How does a small protein find one definite seat on a partner covered in negative charge? The target, a DUF4352 domain-containing protein from Planococcaceae, mixes glutamate-rich stretches with aromatic and aliphatic residues. The starting minibinder has 67 residues, forms two helices and is loaded with lysine and arginine. Opposite charges attract, but a specific complex also needs matching shapes and hydrogen bonds. Every structure and every change in binding described here comes from computation, with nothing measured at the bench.

The target sequence is: MIKKWFAAGTIGAALTLSACGSDTTEVNEEQDTTASESVEETEEEVGEAEEEPAEEQAAEEETEESEAGKRSNPVAVGETKVVDITIFDNESNSYEGKAEITVNSVTRGEEAWEEIQSTNEFNEEPAEGHEYLMADVTATLVEAETEDYAWYVDAMNFSFIGSDGSPYDWTSVVVEPELNGEVYEGGTLDGKVVNMVKQDDPILLVFEDGNWDNVFFSTEE

The starting binder is: MSKKKKRIKFLKKRFSFYYEDFRNAYEKFLKSIGDSKDSEKYEKKLVYLETKRRRLLRIMKRLKRFQ

Each step edits the working design, the best binder so far, and is compared with it. At the outset, the prediction cannot place the binder on the target with any certainty.

What does R58S do in the binder's second helix? It is predicted to make binding weaker. Serine gives up arginine's charge and reach and is less suited to a helix, but neither version has a reliable placement, so no lost contact can be blamed. The edit is dropped.

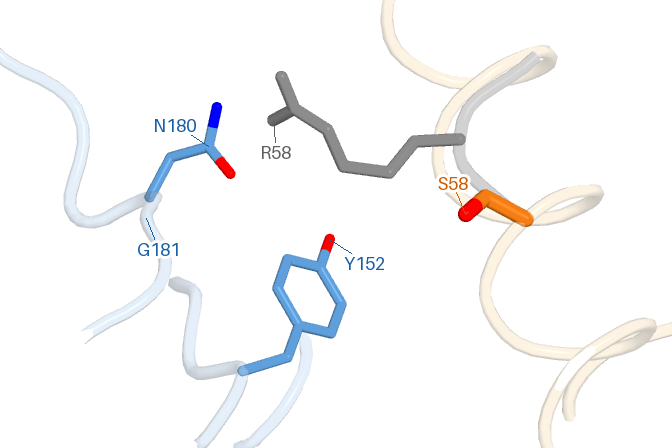
R58S near target Y152, N180 and G181, with the old side chain in gray, the new one in orange and target residues in blue. Dashes in these pictures mark polar contacts in a single prediction; the text follows the consensus of the predictions, so the two can differ.

How does the pair M1W/R62V fare? It comes out behind in the prediction. A bulky ring arrives at the binder's N-terminus while a branched, nonpolar valine replaces a charge in the second helix. The pose stays uncertain, the effects cannot be separated, and neither edit is kept.

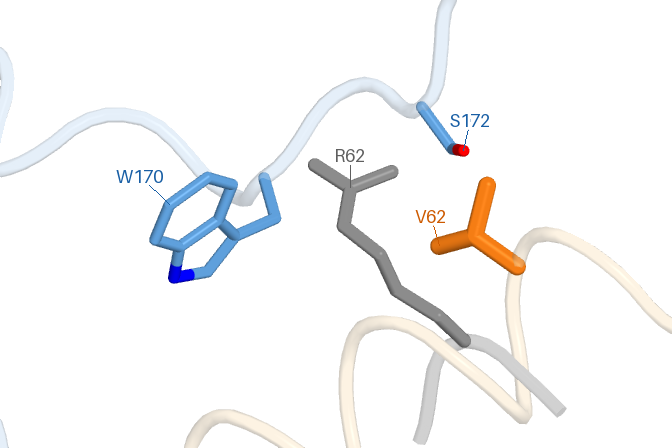
R62V near target W170 and S172, with the old binder laid onto the new pose.

What follows from K5W, early in the first helix? Weaker binding is predicted, and lysine stays. Tryptophan offers a broad surface to bury, but no dependable partner for it emerges.

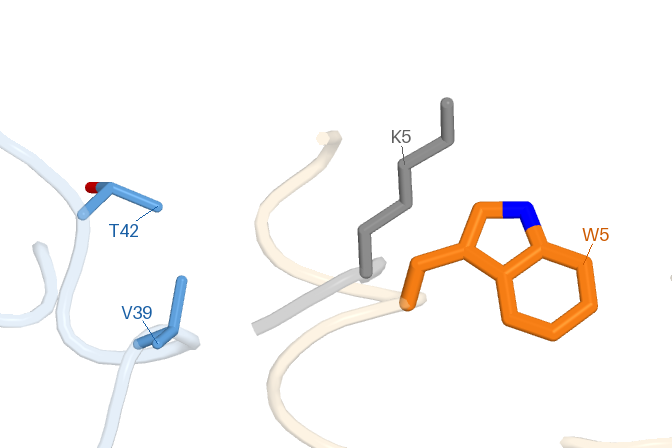
K5W beside target V39 and T42.

And D21M, midway along that helix? This variant also falls behind in the prediction and is set aside. It trades a short acid for a flexible, nonpolar chain, with no trustworthy contacts before or after to explain the result.

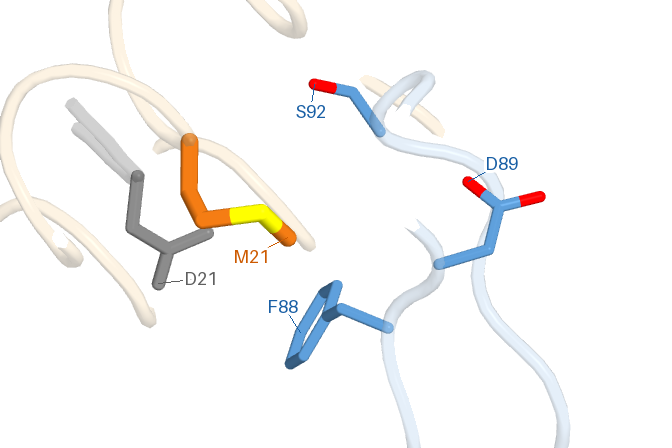
D21M with target F88, D89 and S92, the old binder overlaid on the new pose.

What happens with F66K, at the end of the second helix? The binder is predicted to hold more weakly, so phenylalanine remains. An aromatic ring has become another positive charge, and the binder still has no settled position.

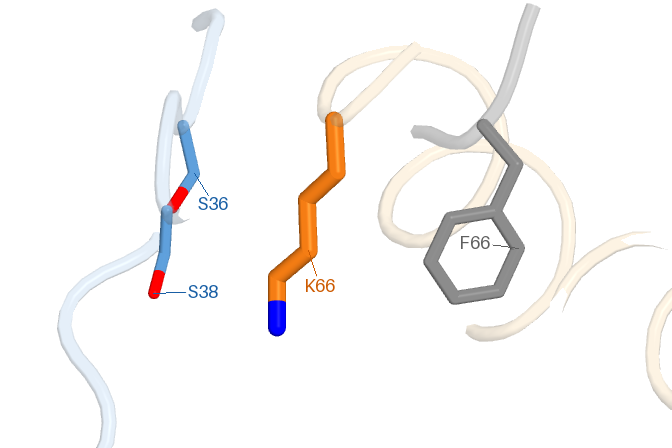
F66K near target S36 and S38, with the old binder superimposed on the new pose.

How does F66R compare with the working design? It too is behind in the prediction and is discarded. The pose is again unresolved, but since both basic replacements lose ground, the ring may be worth more here than extra charge.

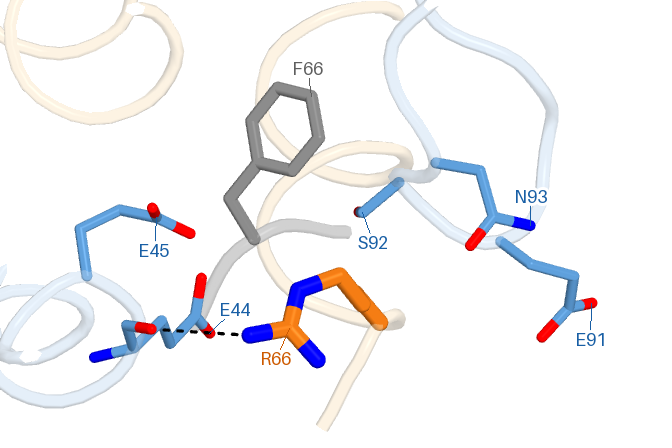
F66R with target E44, E45, E91, S92 and N93, the old binder laid onto the new pose.

What is the effect of K4E, a charge reversal in the first helix? Predicted binding weakens, and the edit is left out. An added acid might be unwelcome near so acidic a target, though no reliable structure confirms this.

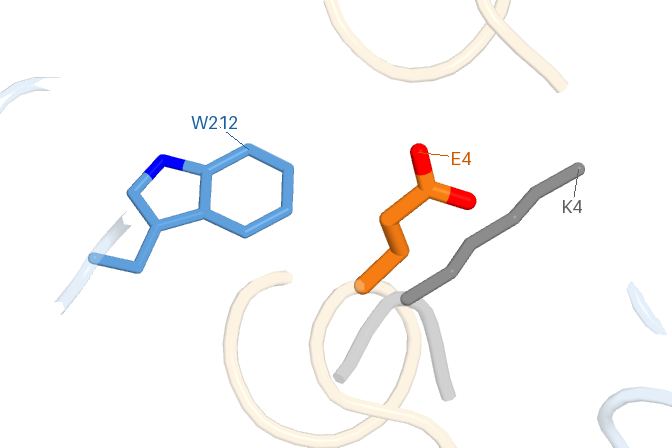
K4E beside target W212, with the old binder overlaid on the new pose.

Where does K44S, in the second helix, leave the design? It is about level in the prediction. Shortening this side chain and removing its charge leaves the placement just as uncertain, and the working design is unchanged.

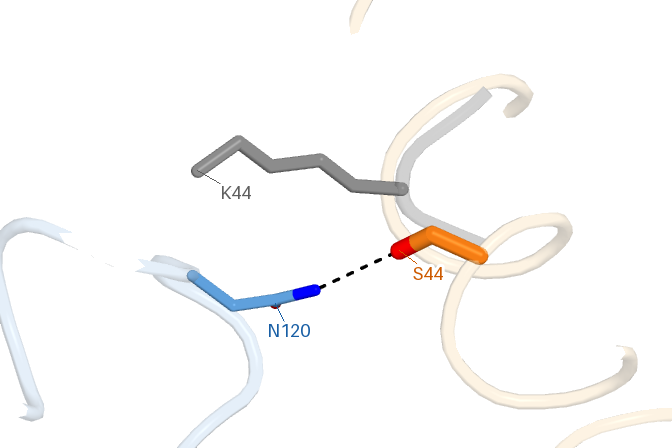
K44S beside target N120, with the old binder superimposed on the new pose.

What comes of K3R/F17P, both in the first helix? The pair is predicted to bind more weakly and is rejected. K3R preserves charge, whereas F17P removes a ring and inserts a residue that cannot donate a helical backbone hydrogen bond. Proline is the likelier culprit, but neither edit is tested alone and there are no firm contacts to consult.

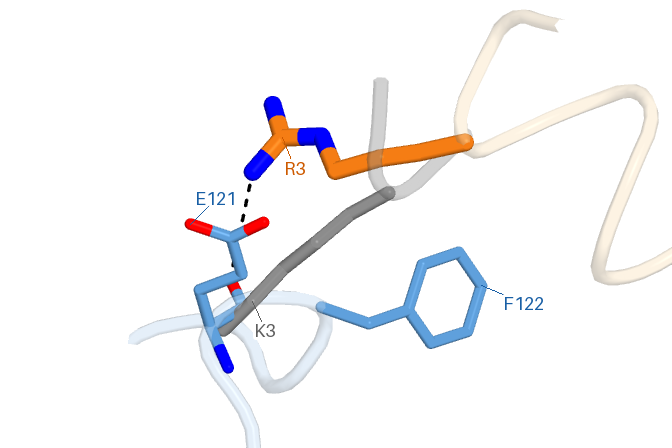
K3R near target E121 and F122, with the old binder laid onto the new pose.

What does M60Q bring to the second helix? The binder is predicted to bind far more tightly, and this becomes the working design. Yet Q60 makes no consistent contact with the target, so its contacts do not explain the gain. Replacing a greasy side chain with a polar one of similar length may discourage competing arrangements, or change how the helices sit together.

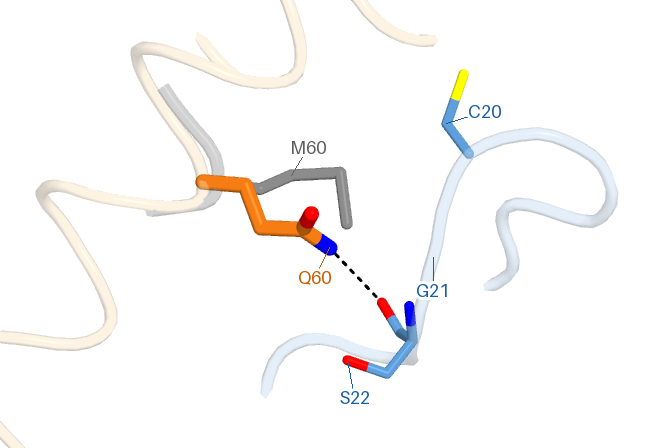
M60Q near target C20, G21 and S22, with the old binder overlaid on the new pose.

How does K28R, in the first helix, turn out? It comes out ahead in the prediction and is carried forward. The lysine forms a salt bridge with target E124. Arginine keeps that bridge, also lies against E124, and hydrogen-bonds to the backbone of target F122. Its flat guanidinium group has several donors, which probably lets it serve both the acid and the backbone of this loop. The pose shifts too: binder K52 gains a hydrogen bond to the backbone of target S172, while binder K41 leaves target E121.

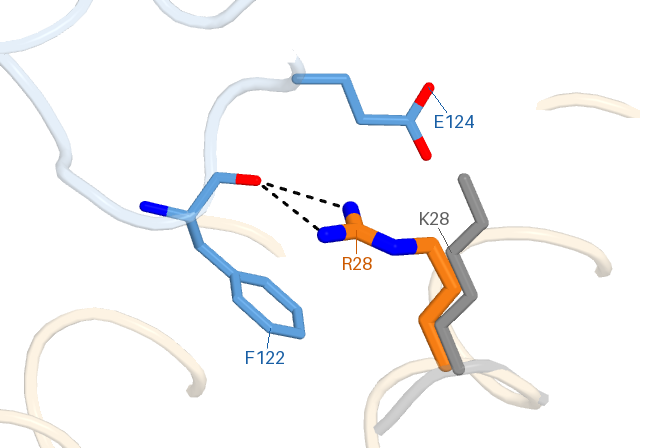
K28R with target F122 and E124, the old binder superimposed on the new pose.

What about Q67N, at the binder's C-terminus? Predicted binding is essentially unchanged, so the edit is not adopted. Glutamine only grazes target T34, and the shorter asparagine finds no lasting partner, which suggests this position contributes little. A shift in pose brings binder L57 against target L17 without evident benefit.

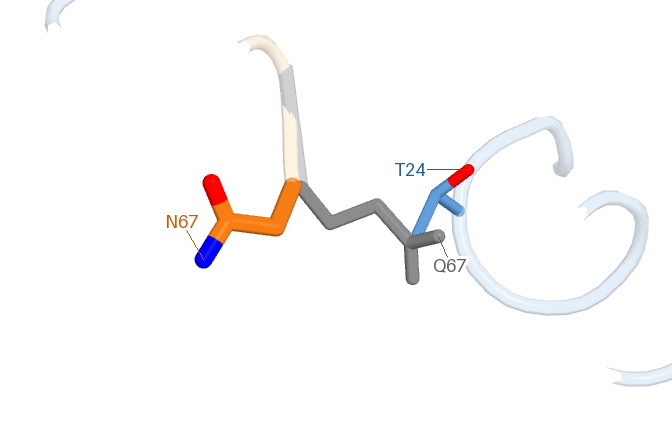
Q67N near target T24, with the old binder laid onto the new pose.

What results from R7Y/R62E, with an edit in each helix? Tighter binding is predicted, and both edits join the working design. At binder position 7, tyrosine rests against target F88 as arginine did, and a ring plausibly suits that aromatic neighbor better. At position 62, glutamate keeps arginine's contact with target Y152, but the salt bridge to target E182 gives way to like charges close together.

The pose also moves. Binder K4 meets target F88, binder F17 meets target T171, and binder R65 hydrogen-bonds to the backbone of target D89, while binder F66 parts from target S92. These gains may outweigh a local repulsion, but neither edit can take the credit alone.

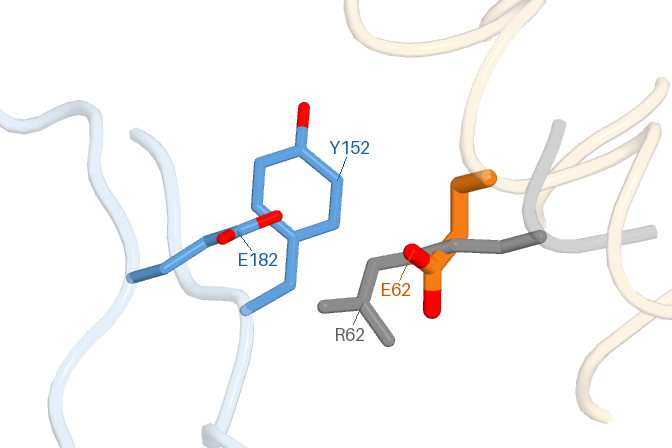
R62E with target Y152 and E182.

What does K4L do in the first helix? The prediction stays about the same, and lysine is retained. Leucine touches target F88 and S92 just as lysine does, suggesting that the hydrocarbon portion supplies the contact. Binder R58 gains a salt bridge with target E182, to no clear advantage. Taken with K4E, tested on an earlier design, this hints that the position tolerates a neutral chain better than an acid.

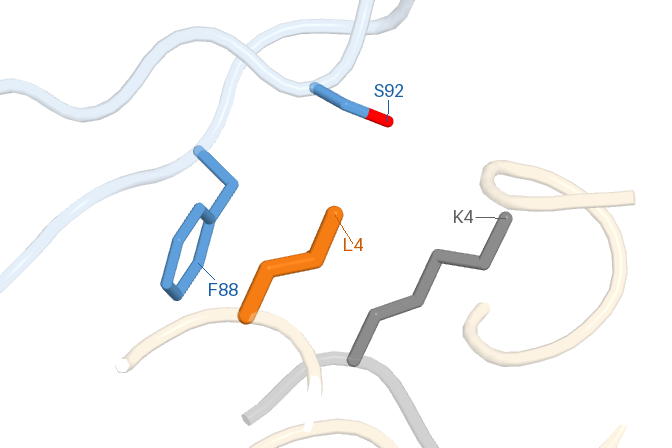
K4L with target F88 and S92.

How does K44A/R65K, both in the second helix, work out? The prediction is roughly a tie, and the pair is not kept. Binder residue 44 hydrogen-bonds to target N120 through its own backbone, which alanine does equally well, in keeping with the indifference to K44S. Binder R65 hydrogen-bonds to target N90 and to the backbones of target F88 and D89. Lysine keeps the F88 bond but merely leans on D89 and N90. As the pose shifts, binder F22 loses target A14 and binder K52 loses its bond to the backbone of target S172.

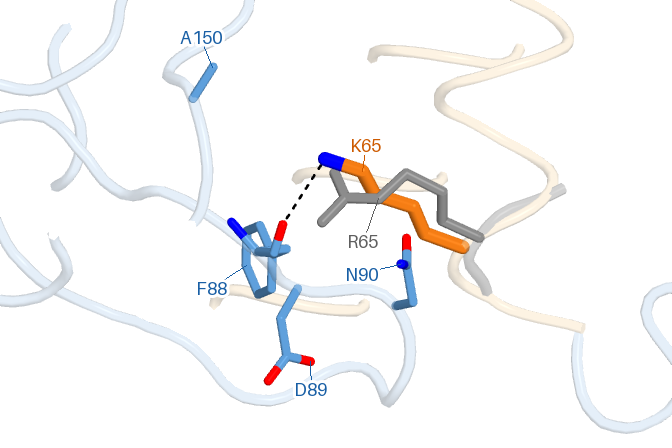
R65K with target F88, D89, N90 and A150, the old binder overlaid on the new pose.

What changes with F10M, in the first helix? Predicted binding hardly moves, and phenylalanine stays. Its ring lies against target W212, whereas methionine has no regular partner. In the adjusted pose, binder K3, L11 and R14 pick up packing with target F88, Y152 and N157 respectively, while binder K52 loses its bond to the target S172 backbone. The new contacts may offset those lost.

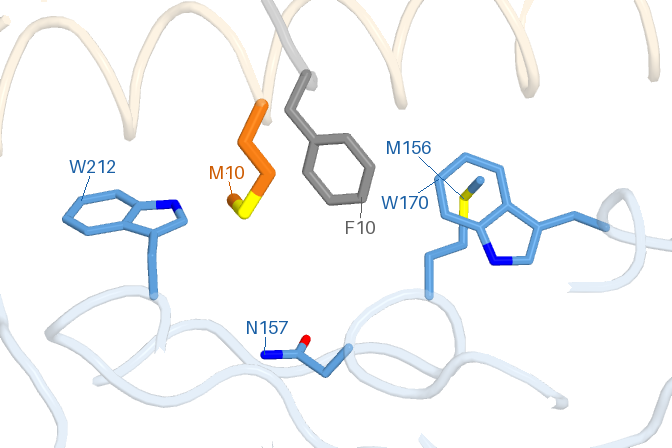
F10M among target M156, N157, W170 and W212.

And R65K by itself? It is level with the working design in the prediction and is not taken up. Lysine again keeps the hydrogen bond to the target F88 backbone and gives up those to D89 and N90. With the pose shifted, binder K61 forms a salt bridge with target E182 and binder F66 regains target S92. Binder F22, S32 and K52 lose contacts with target A14, F122 and the S172 backbone. Arginine's richer hydrogen bonding thus seems dispensable here, perhaps because other contacts compensate.

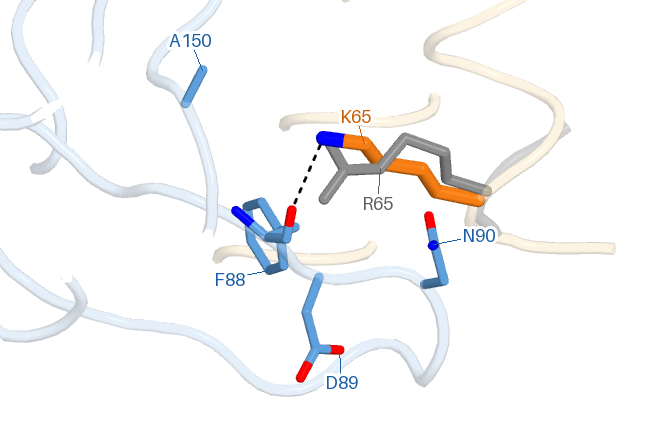
R65K alone with target F88, D89, N90 and A150, the old binder superimposed on the new pose.

The best design overall carries R7Y/K28R/M60Q/R62E. It comes out far ahead of the start in the prediction and has a confidently modelled interface. Its sequence is: MSKKKKYIKFLKKRFSFYYEDFRNAYERFLKSIGDSKDSEKYEKKLVYLETKRRRLLRIQKELKRFQ

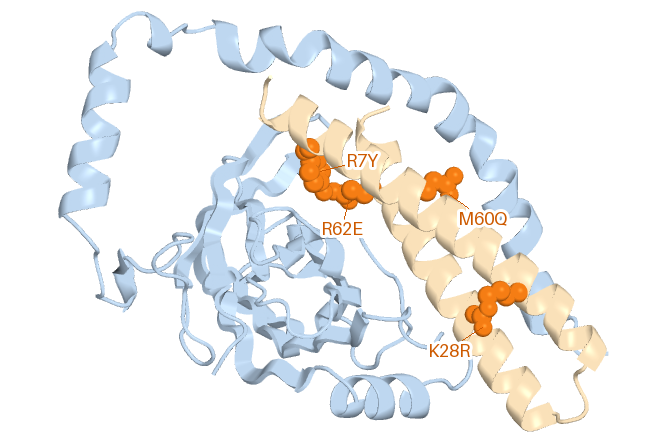
The whole final complex, with the target in pale blue, the binder in pale orange and the side chains that differ from the start as orange spheres.

What, then, does this target want? The predictions favor a helical pair that combines nonpolar packing with well-placed hydrogen-bond donors. Binder Y7 and F66 cover target F88, binder F17 lies across target M156, W170, T171 and S172, and binder Y48 sits against target N120, F122, N123 and V174. Binder F22, Y26, L46 and L56 meet target A14, I11, F6 and L17 respectively. Aromatic or aliphatic side chains fit these places, although most were never varied individually.

Among polar positions, the best-supported choice is arginine at binder position 28, engaging target E124 and the F122 backbone. In the model, binder K3, R14 and R55 pair with target E96, D154 and E178, binder D21 and K52 hydrogen-bond to target S172, and binder R58 does so to target N180. Glutamine is strongly favored over methionine at binder position 60, apparently for an indirect reason. Glutamate at 62 is supported only in company with Y7, and its closeness to target E182 remains a possible liability.

Binder positions 10, 44, 65 and 67 tolerate the replacements tried, and position 4 accepts leucine. On the less certain evidence of the unsettled starting design, the predictions disfavor an acid at 4, tryptophan at 5, methionine at 21, serine at 58 and a basic residue at 66, along with the pairs M1W/R62V and K3R/F17P. Even against this acidic target, they appear to favor positive charge where it has a specific partner over simply adding more.